# Designing a nanobody against a bacterial DUF2922 domain

## The target surface and the first interface

The target is a DUF2922 domain-containing protein from bacteria. Its binding site poses a mixed chemical problem. One side is a strand, Lys17 to Asp24, whose backbone can pair with a strand from a binder. Beside it lies a greasy patch formed by Leu41, Met42, Ile47 and Phe48. Lysines 17, 27 and 45 add positive charge around both. A binder has to satisfy all three features at once.

Every structure and every binding outcome described here is computed; none has been measured.

Target sequence: MAITTTLRMSFRNQAGKTVSISLDNPKAGLTSAAVEAAMDLMIAKNIFTTSGGDLVSKYDAKLISTDTTDLYNPPA

The binder is a nanobody, a single antibody domain that binds mainly through three loops, CDR1 to CDR3. Residues are numbered sequentially along each chain.

Starting binder: QVQLQESGGGLVQAGGSLRLSCTVSGRTSSDYTMGWFRQAAGKGREFVAAMNWNTGPAYHTDSVKGRFTISKDSAKNTMYLQMNSLKPEDTAVYYCAHVSFRDYDDEETAKYNWGQGTQVTVSS

In the starting model, CDR3 does most of the work. Binder Phe101 packs on target Val19, Ile21 and Phe48, Asp103 forms a salt bridge with Lys17, and Glu108 and Ala110 pair with the target strand through their backbones. From CDR1 and CDR2, Thr33 and Asn52 hydrogen-bond to the backbone of Ile47, while Tyr59 packs on Leu41 and Lys45.

## CDR3 beside Lys17

The first design combines threonine 55 to leucine in CDR2 with aspartate 103 to asparagine in CDR3, and predicted affinity decreases. Thr55 had no steady contact, whereas Asp103 held Lys17 and hydrogen-bonded to Ser51. The variant's pose is too uncertain to read new contacts. Asparagine carries no charge to pair with Lys17, a likely but unisolated cause. The start remains the best design so far.

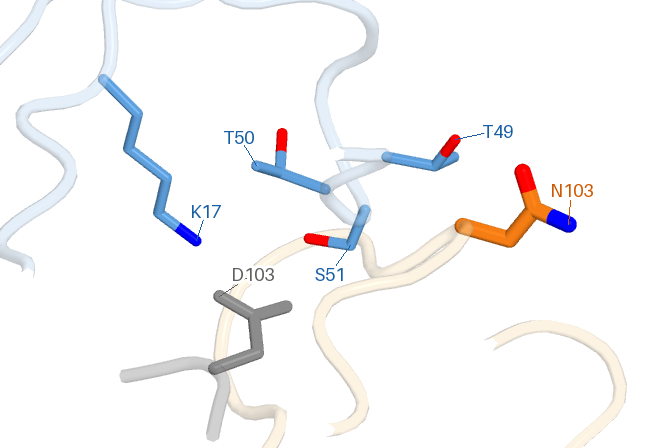
Close-up of aspartate 103 to asparagine, laid onto the earlier design's pose, with the old side chain gray, the new one orange, and target residues Lys17, Thr49, Thr50 and Ser51 blue. These views use one predicted model apiece and draw its polar contacts as dashes; the text counts only contacts that most of the models share.

The next design makes four substitutions: tyrosine 59 to glycine, aspartate 103 to methionine, glutamate 107 to glycine and threonine 109 to aspartate. Predicted affinity decreases sharply. Before the change, Tyr59 covered Leu41 and Lys45, Glu107 packed on Thr18, and Thr109 lightly touched Ser20. No reliable pose replaces these contacts. Glycine has no side chain with which to cover the patch, which may contribute, but the four effects cannot be separated. The start is kept.

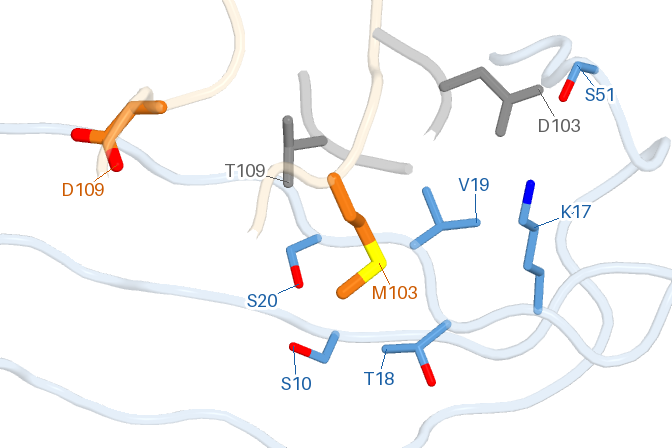
Close-up of aspartate 103 to methionine and threonine 109 to aspartate, laid onto the earlier design's pose, with target residues including Lys17, Thr18, Ser20 and Ser51.

## The CDR3 strand and the CDR2 edge

Glutamate 108 to tyrosine and tyrosine 112 to tryptophan come next, and predicted affinity is essentially unchanged. Tyr108 packs on Val19 and keeps backbone pairing with Ser20, but loses the glutamate's hydrogen bonds to Asn13 and Ser51. Trp112 packs on Leu23 and Phe48 and pairs with Ser22 through its backbone. Elsewhere, Asp103 loses its salt bridge with Lys17. New greasy contacts probably offset lost polar ones. The start still stands.

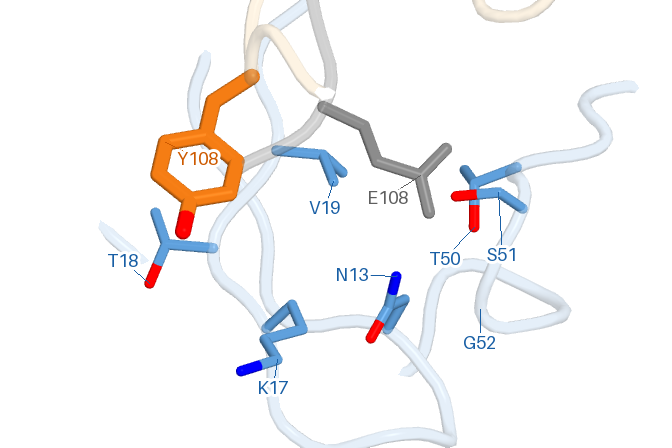
Close-up of glutamate 108 to tyrosine, with target residues including Asn13, Lys17, Val19, Ser51 and Gly52.

Aspartate 106 to arginine and glutamate 108 to arginine form the following pair; predicted affinity decreases. Asp106 only grazed Lys17 and Thr18, while Glu108 was a hub of polar contacts around Ser51 and packed on Lys17. The model gives no dependable placement for either arginine. Two positive side chains close to Lys17 probably create repulsion. Neither substitution is carried forward.

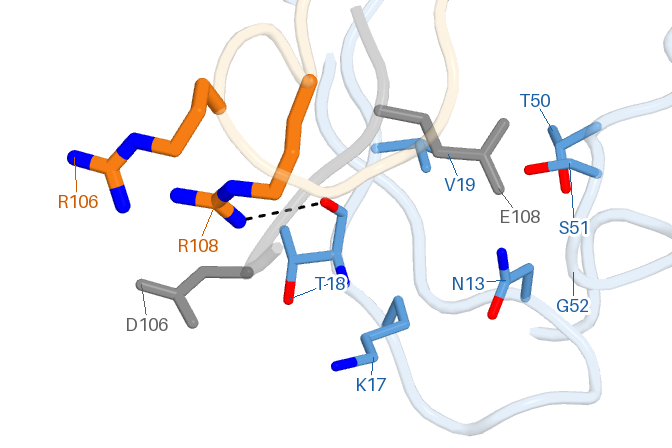
Close-up of glutamate 108 to arginine and aspartate 106 to arginine, with target residues including Asn13, Lys17, Thr18, Thr50 and Ser51.

With tyrosine 59 to leucine and glutamate 108 to tyrosine together, predicted affinity increases. Leu59 reaches Leu41, Met42, Lys45 and Ile47, a wider footprint than Tyr59 had. Tyr108 packs on Lys17, Val19 and Thr50, keeps backbone pairing with Thr18 and Ser20, and hydrogen-bonds to Ser51 and the backbone of Gly52. These gains appear even though Asp103 loses its contacts with Lys17 and Ser51. Leucine's greasy side chain plausibly suits the patch, but the pair is not separated. Both substitutions enter the best design so far.

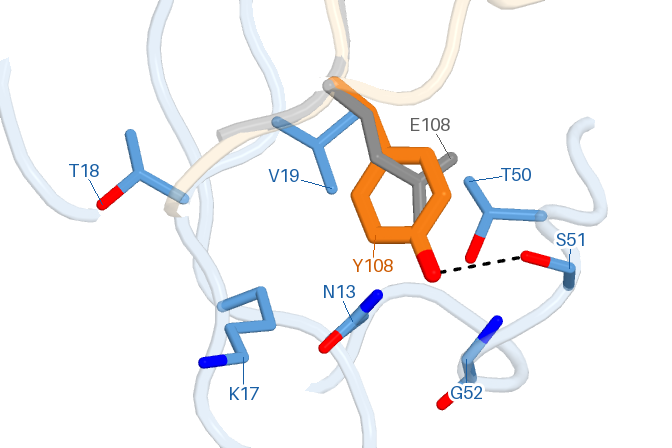
Close-up of glutamate 108 to tyrosine, with target residues including Lys17, Val19, Thr50, Ser51 and Gly52.

## The pocket around Ile47 and Phe48

Threonine 33 to phenylalanine in CDR1 joins alanine 50 to isoleucine in CDR2, and predicted affinity decreases. Thr33 had hydrogen-bonded to the backbone of Ile47 while packing on Phe48. Phe33 packs on both residues but cannot make that hydrogen bond. Ile50 now packs on Phe48, while Val99 loses its own packing there. Extra greasy contact probably does not repay the lost polar one. Thr33 and Ala50 stay.

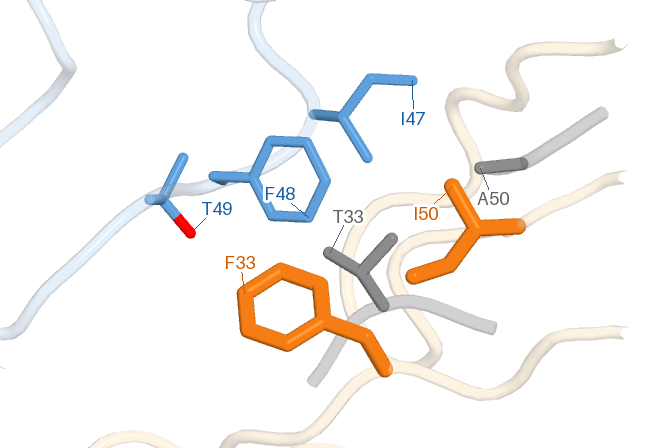
Close-up of threonine 33 to phenylalanine and alanine 50 to isoleucine, with target residues Ile47, Phe48 and Thr49.

Phenylalanine 101 to tyrosine and glutamate 107 to methionine are tried together, and predicted affinity decreases sharply. Phe101 had been buried against Val19, Ile21, Phe48 and Thr50, with Glu107 just touching Thr18. The new contacts cannot be assigned with confidence. Tyrosine's added hydroxyl may fit poorly in such a greasy spot, though the methionine could share the blame. Both original residues are retained.

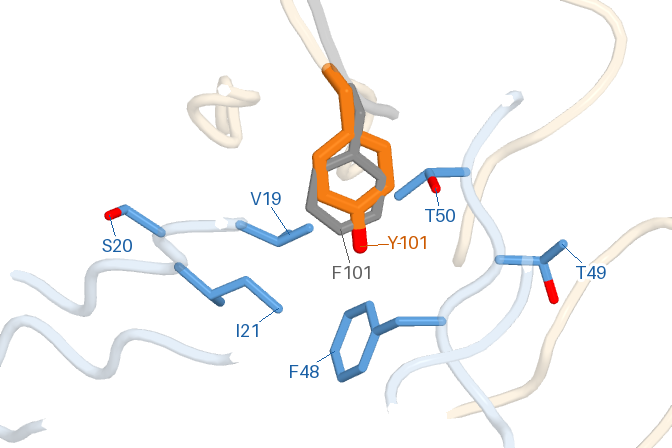
Close-up of phenylalanine 101 to tyrosine, with target residues including Val19, Ile21, Phe48 and Thr50.

A four-part design follows: tyrosine 32 to phenylalanine, leucine 59 back to tyrosine, valine 99 to isoleucine and serine 100 to glycine. Predicted affinity decreases. Tyr59 keeps Leu41 and Lys45 but gives up Met42 and Ile47. Ile99 packs on Phe48 as Val99 did, and positions 32 and 100 have no steady contact before or after. The smaller greasy footprint at position 59 is the clearest visible loss, though not an isolated cause. Leu59 remains in place.

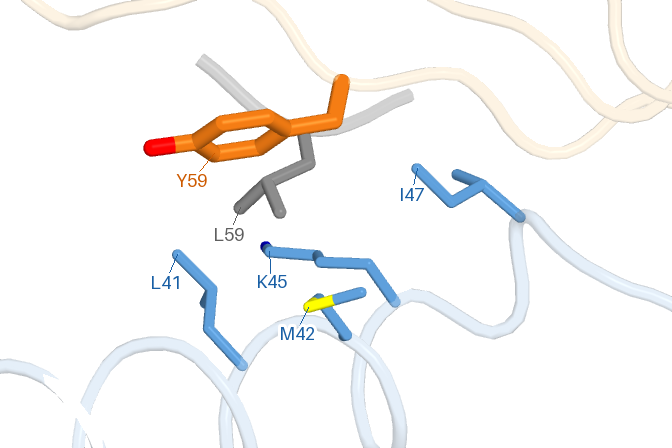
Close-up of leucine 59 to tyrosine, with target residues Leu41, Met42, Lys45 and Ile47.

Aspartate 31 to threonine is then paired with valine 99 to isoleucine, and predicted affinity increases. Thr31 grazes Thr49 just as Asp31 did, and Ile99 still packs on Phe48. The one listed gain is a hydrogen bond from the backbone of Asp103 to Ser51. Isoleucine's slightly larger greasy side chain may help, but the contacts explain little of the change. Both substitutions join the best design so far.

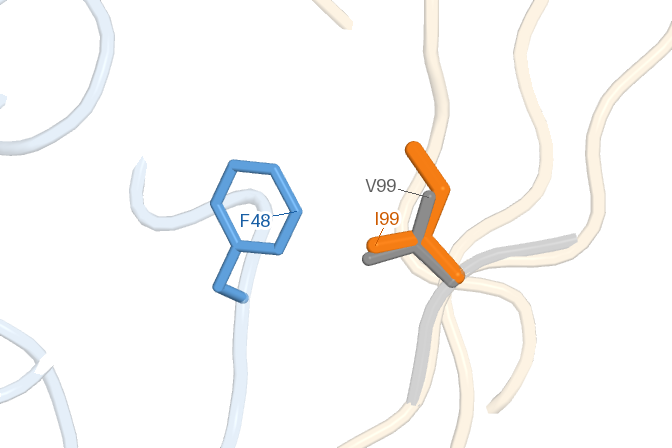
Close-up of valine 99 to isoleucine, with target residue Phe48.

## CDR2 and the centre of the strand pairing

Asparagine 52 to tyrosine and tyrosine 108 to arginine are introduced together; predicted affinity decreases sharply. Asn52 had packed on Ile47 and hydrogen-bonded to Thr49, while Tyr108 anchored the strand pairing. The resulting pose is not trustworthy enough to interpret. Arginine again places positive charge near Lys17, a probable handicap, while the bulkier Tyr52 adds a second possible cause. Asn52 and Tyr108 are kept.

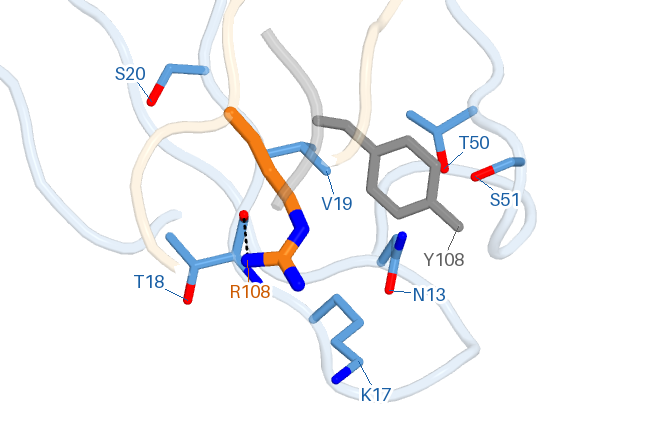
Close-up of tyrosine 108 to arginine, with target residues including Asn13, Lys17, Val19, Thr50 and Ser51.

Alanine 50 to valine accompanies leucine 59 to lysine, and again predicted affinity decreases sharply. Ala50 had lightly touched Ile47, and Leu59 had covered Leu41, Met42, Lys45 and Ile47. No firm binding arrangement emerges for the variant. A charged lysine is probably a poor match for greasy neighbours and for Lys45, although Val50 is not cleared. Neither change is adopted.

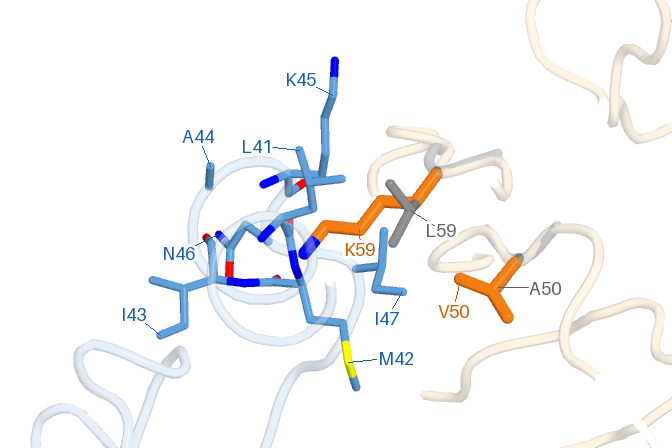
Close-up of leucine 59 to lysine and alanine 50 to valine, laid onto the earlier design's pose, with target residues including Leu41, Met42, Lys45 and Ile47.

Four substitutions arrive at once: threonine 55 to serine, proline 57 to serine, threonine 109 to isoleucine and tyrosine 112 to isoleucine. Predicted affinity increases. The side chain of Ser57 hydrogen-bonds to the backbone of Lys45, where Pro57 only brushed the loop. Nearby, Asn52 gains a hydrogen bond to the backbone of Asn46, and Ala50 packs on Ile47. Ile112 gives up Tyr112's hydrogen bond to Ser22 for light contacts with Ile21, Ser22 and Leu23. Ser55 and Ile109 make only light contacts. Serine's small polar side chain probably helps at position 57, but credit belongs to the set. All four enter the best design so far.

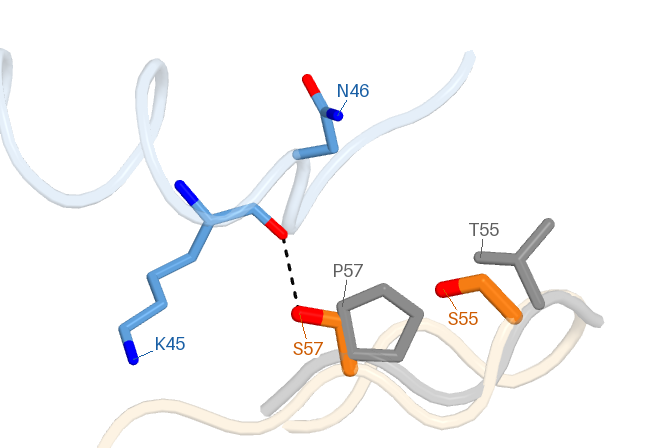
Close-up of proline 57 to serine and threonine 55 to serine, with target residues Lys45 and Asn46.

## The Lys45 and Asn46 loop

Serine 57 to phenylalanine is combined with isoleucine 112 to valine, and predicted affinity decreases. Phe57 packs on Asn46 but loses the hydrogen bond to the backbone of Lys45. Asn52 and Ala50 also lose their recently gained contacts, and Val112 touches only Ser22. Phenylalanine has no polar group to replace serine's, a plausible cause. Ser57 and Ile112 stay.

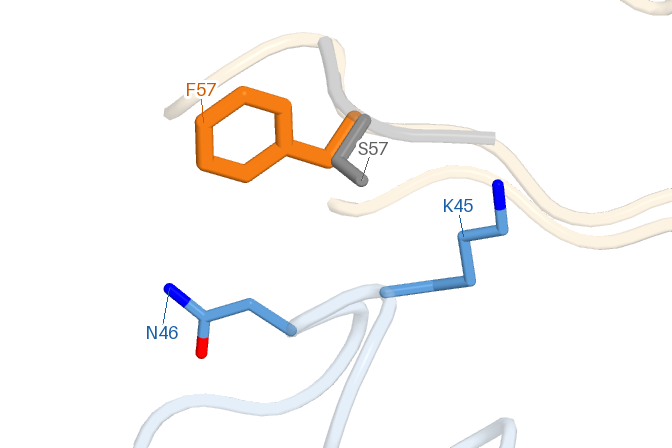
Close-up of serine 57 to phenylalanine, with target residues Lys45 and Asn46.

The next set is asparagine 52 to serine, serine 57 to leucine, phenylalanine 101 to leucine and tyrosine 108 to lysine. Predicted affinity decreases sharply. Ser52 keeps Ile47 but loses both hydrogen bonds, Leu57 swaps its hydrogen bond for packing on Asn46, and Leu101 no longer reaches Val19. Lys108 merely grazes Ser20, where Tyr108 had a broad network. That last loss is the largest, and positive charge near Lys17 may underlie it. None of the four is kept.

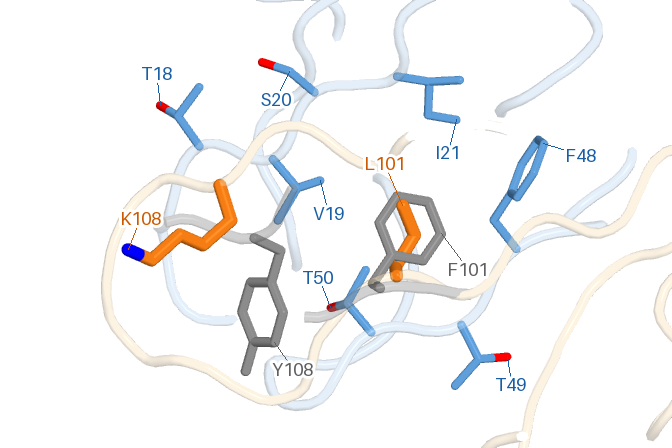
Close-up of phenylalanine 101 to leucine and tyrosine 108 to lysine, with target residues including Thr18, Val19, Ser20, Phe48 and Thr50.

Alanine 58 to glutamate and aspartate 105 to arginine leave predicted affinity essentially unchanged. Glu58 skims Lys45 and Ile47 as Ala58 did. Arg105 preserves the hydrogen bond to Lys17 because the binder's backbone makes it, which may be why the altered side chain matters little. The best design so far keeps Ala58 and Asp105.

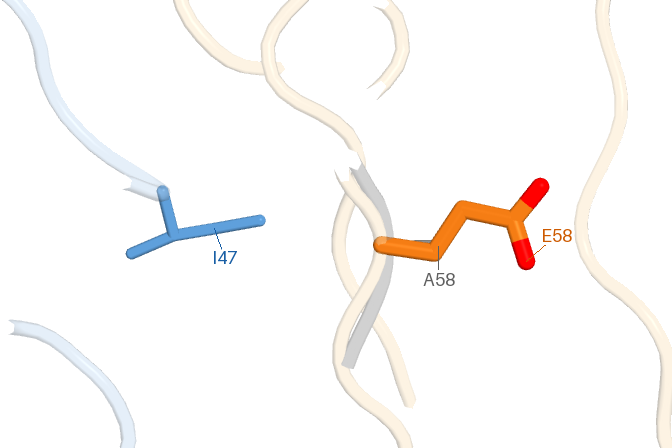
Close-up of alanine 58 to glutamate, with target residue Ile47.

## CDR1 and CDR3 around the aromatic contact

Threonine 31 to valine, isoleucine 99 to proline, aspartate 103 to tyrosine and isoleucine 109 to phenylalanine are made together, and predicted affinity decreases sharply. Pro99 still packs on Phe48, and Phe109 gains packing on Ser20. Tyr103 cannot form the salt bridge with Lys17, though Asp106 takes one up. Other losses include Glu46's salt bridge with Lys27 and Asn52's hydrogen bond to Thr49. These scattered losses may add up, but no single contact accounts for the size of the drop. All four originals remain.

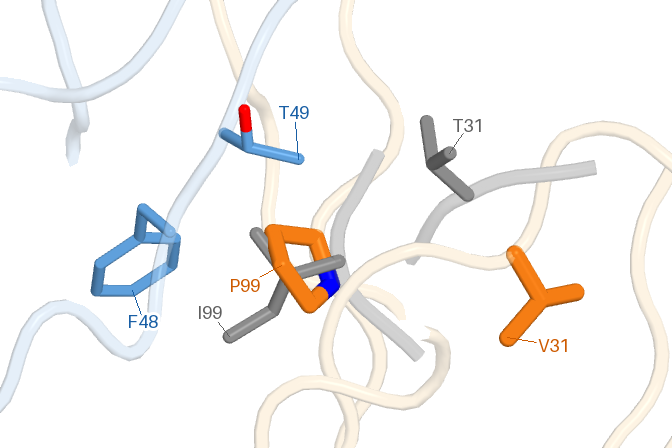
Close-up of isoleucine 99 to proline and threonine 31 to valine, with target residues Phe48 and Thr49.

Threonine 33 to tryptophan, leucine 59 to tyrosine, phenylalanine 101 to tryptophan and glutamate 107 to threonine form another set. Predicted affinity decreases sharply. The originals had combined Thr33's hydrogen bond to the backbone of Ile47 with greasy packing by Leu59 and Phe101. The model cannot say with confidence where their replacements sit. Two bulky tryptophans may overfill this region, but the design does not separate them from the other changes. The previous residues are retained.

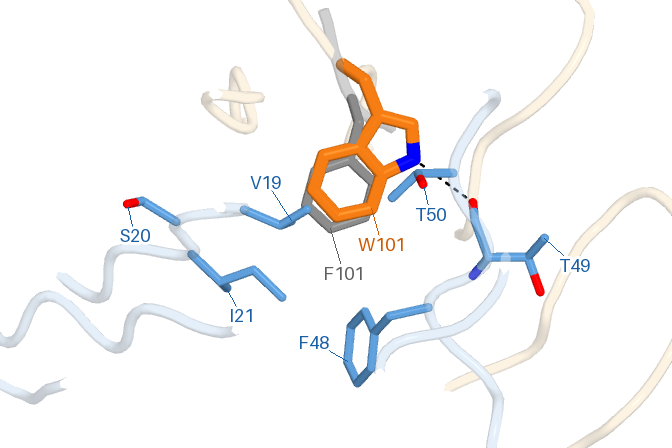
Close-up of phenylalanine 101 to tryptophan, with target residues including Val19, Ile21, Phe48 and Thr50.

Serine 57 to threonine, aspartate 105 to glutamine, tyrosine 108 to leucine and isoleucine 112 to threonine are tested together, and predicted affinity decreases. Thr57 packs on Lys45 without the former hydrogen bond to its backbone, and Gln105 loses steady contact. Leu108 keeps the backbone pairing and much of the packing, but not the hydrogen bonds to Ser51 and Gly52. Leucine has no hydroxyl to make them, a plausible part of the loss. The best design so far does not change.

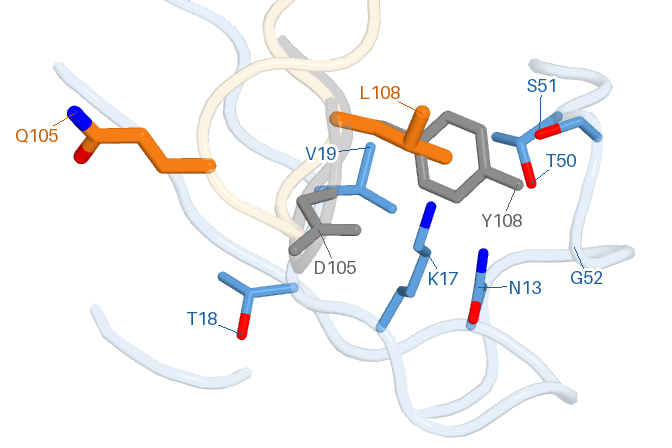
Close-up of tyrosine 108 to leucine and aspartate 105 to glutamine, with target residues including Lys17, Val19, Ser51 and Gly52.

## What this target wants from a binder

The overall best is the design reached with serine 55, serine 57, isoleucine 109 and isoleucine 112. It also carries threonine 31, leucine 59, isoleucine 99 and tyrosine 108, and its predicted affinity is far higher than the start's.

Final binder: QVQLQESGGGLVQAGGSLRLSCTVSGRTSSTYTMGWFRQAAGKGREFVAAMNWNSGSALHTDSVKGRFTISKDSAKNTMYLQMNSLKPEDTAVYYCAHISFRDYDDEYIAKINWGQGTQVTVSS

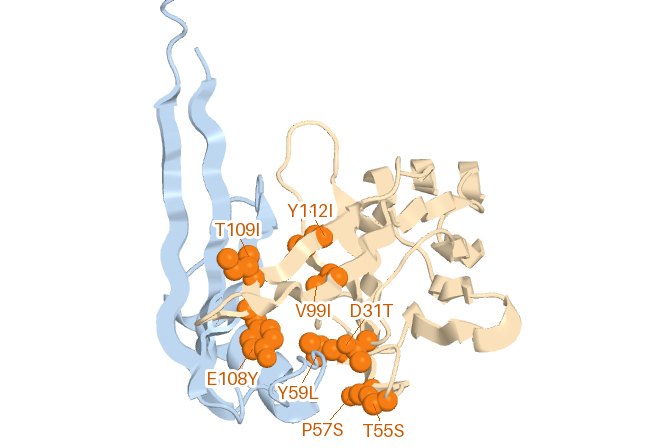
The whole final complex, with the target pale blue, the binder pale orange, and the side chains that differ from the start shown as orange spheres.

The predictions favor a CDR3 that pairs with the target strand while presenting different chemistry on either side. At binder position 108, tyrosine appears in the best design, combining packing with hydrogen bonds to Ser51 and Gly52. Arginine and lysine there occur only in designs with lower predicted affinity, so positive charge near Lys17 is best avoided. Aspartate 103 is worth keeping for its opposite charge, although affinity also rose in one design whose model lacked that salt bridge.

For the greasy patch, the predictions favor phenylalanine at 101 and leucine at 59. Tyrosine, leucine and tryptophan at 101 all accompany sharp decreases, as do glycine and lysine at 59. Isoleucine at 99 suits Phe48, but did not rescue a design that lost Leu59.

Around the Ile47 loop, small or polar side chains look preferable: threonine 33, alanine 50, asparagine 52 and serine 57. Larger replacements at 33 and 50 coincide with losses, as does every change tried from Asn52 or Ser57. Position 105 seems more forgiving, since arginine is tolerated when the backbone contact survives. Most of these substitutions were made in groups, so these are preferences to test one at a time, not settled rules.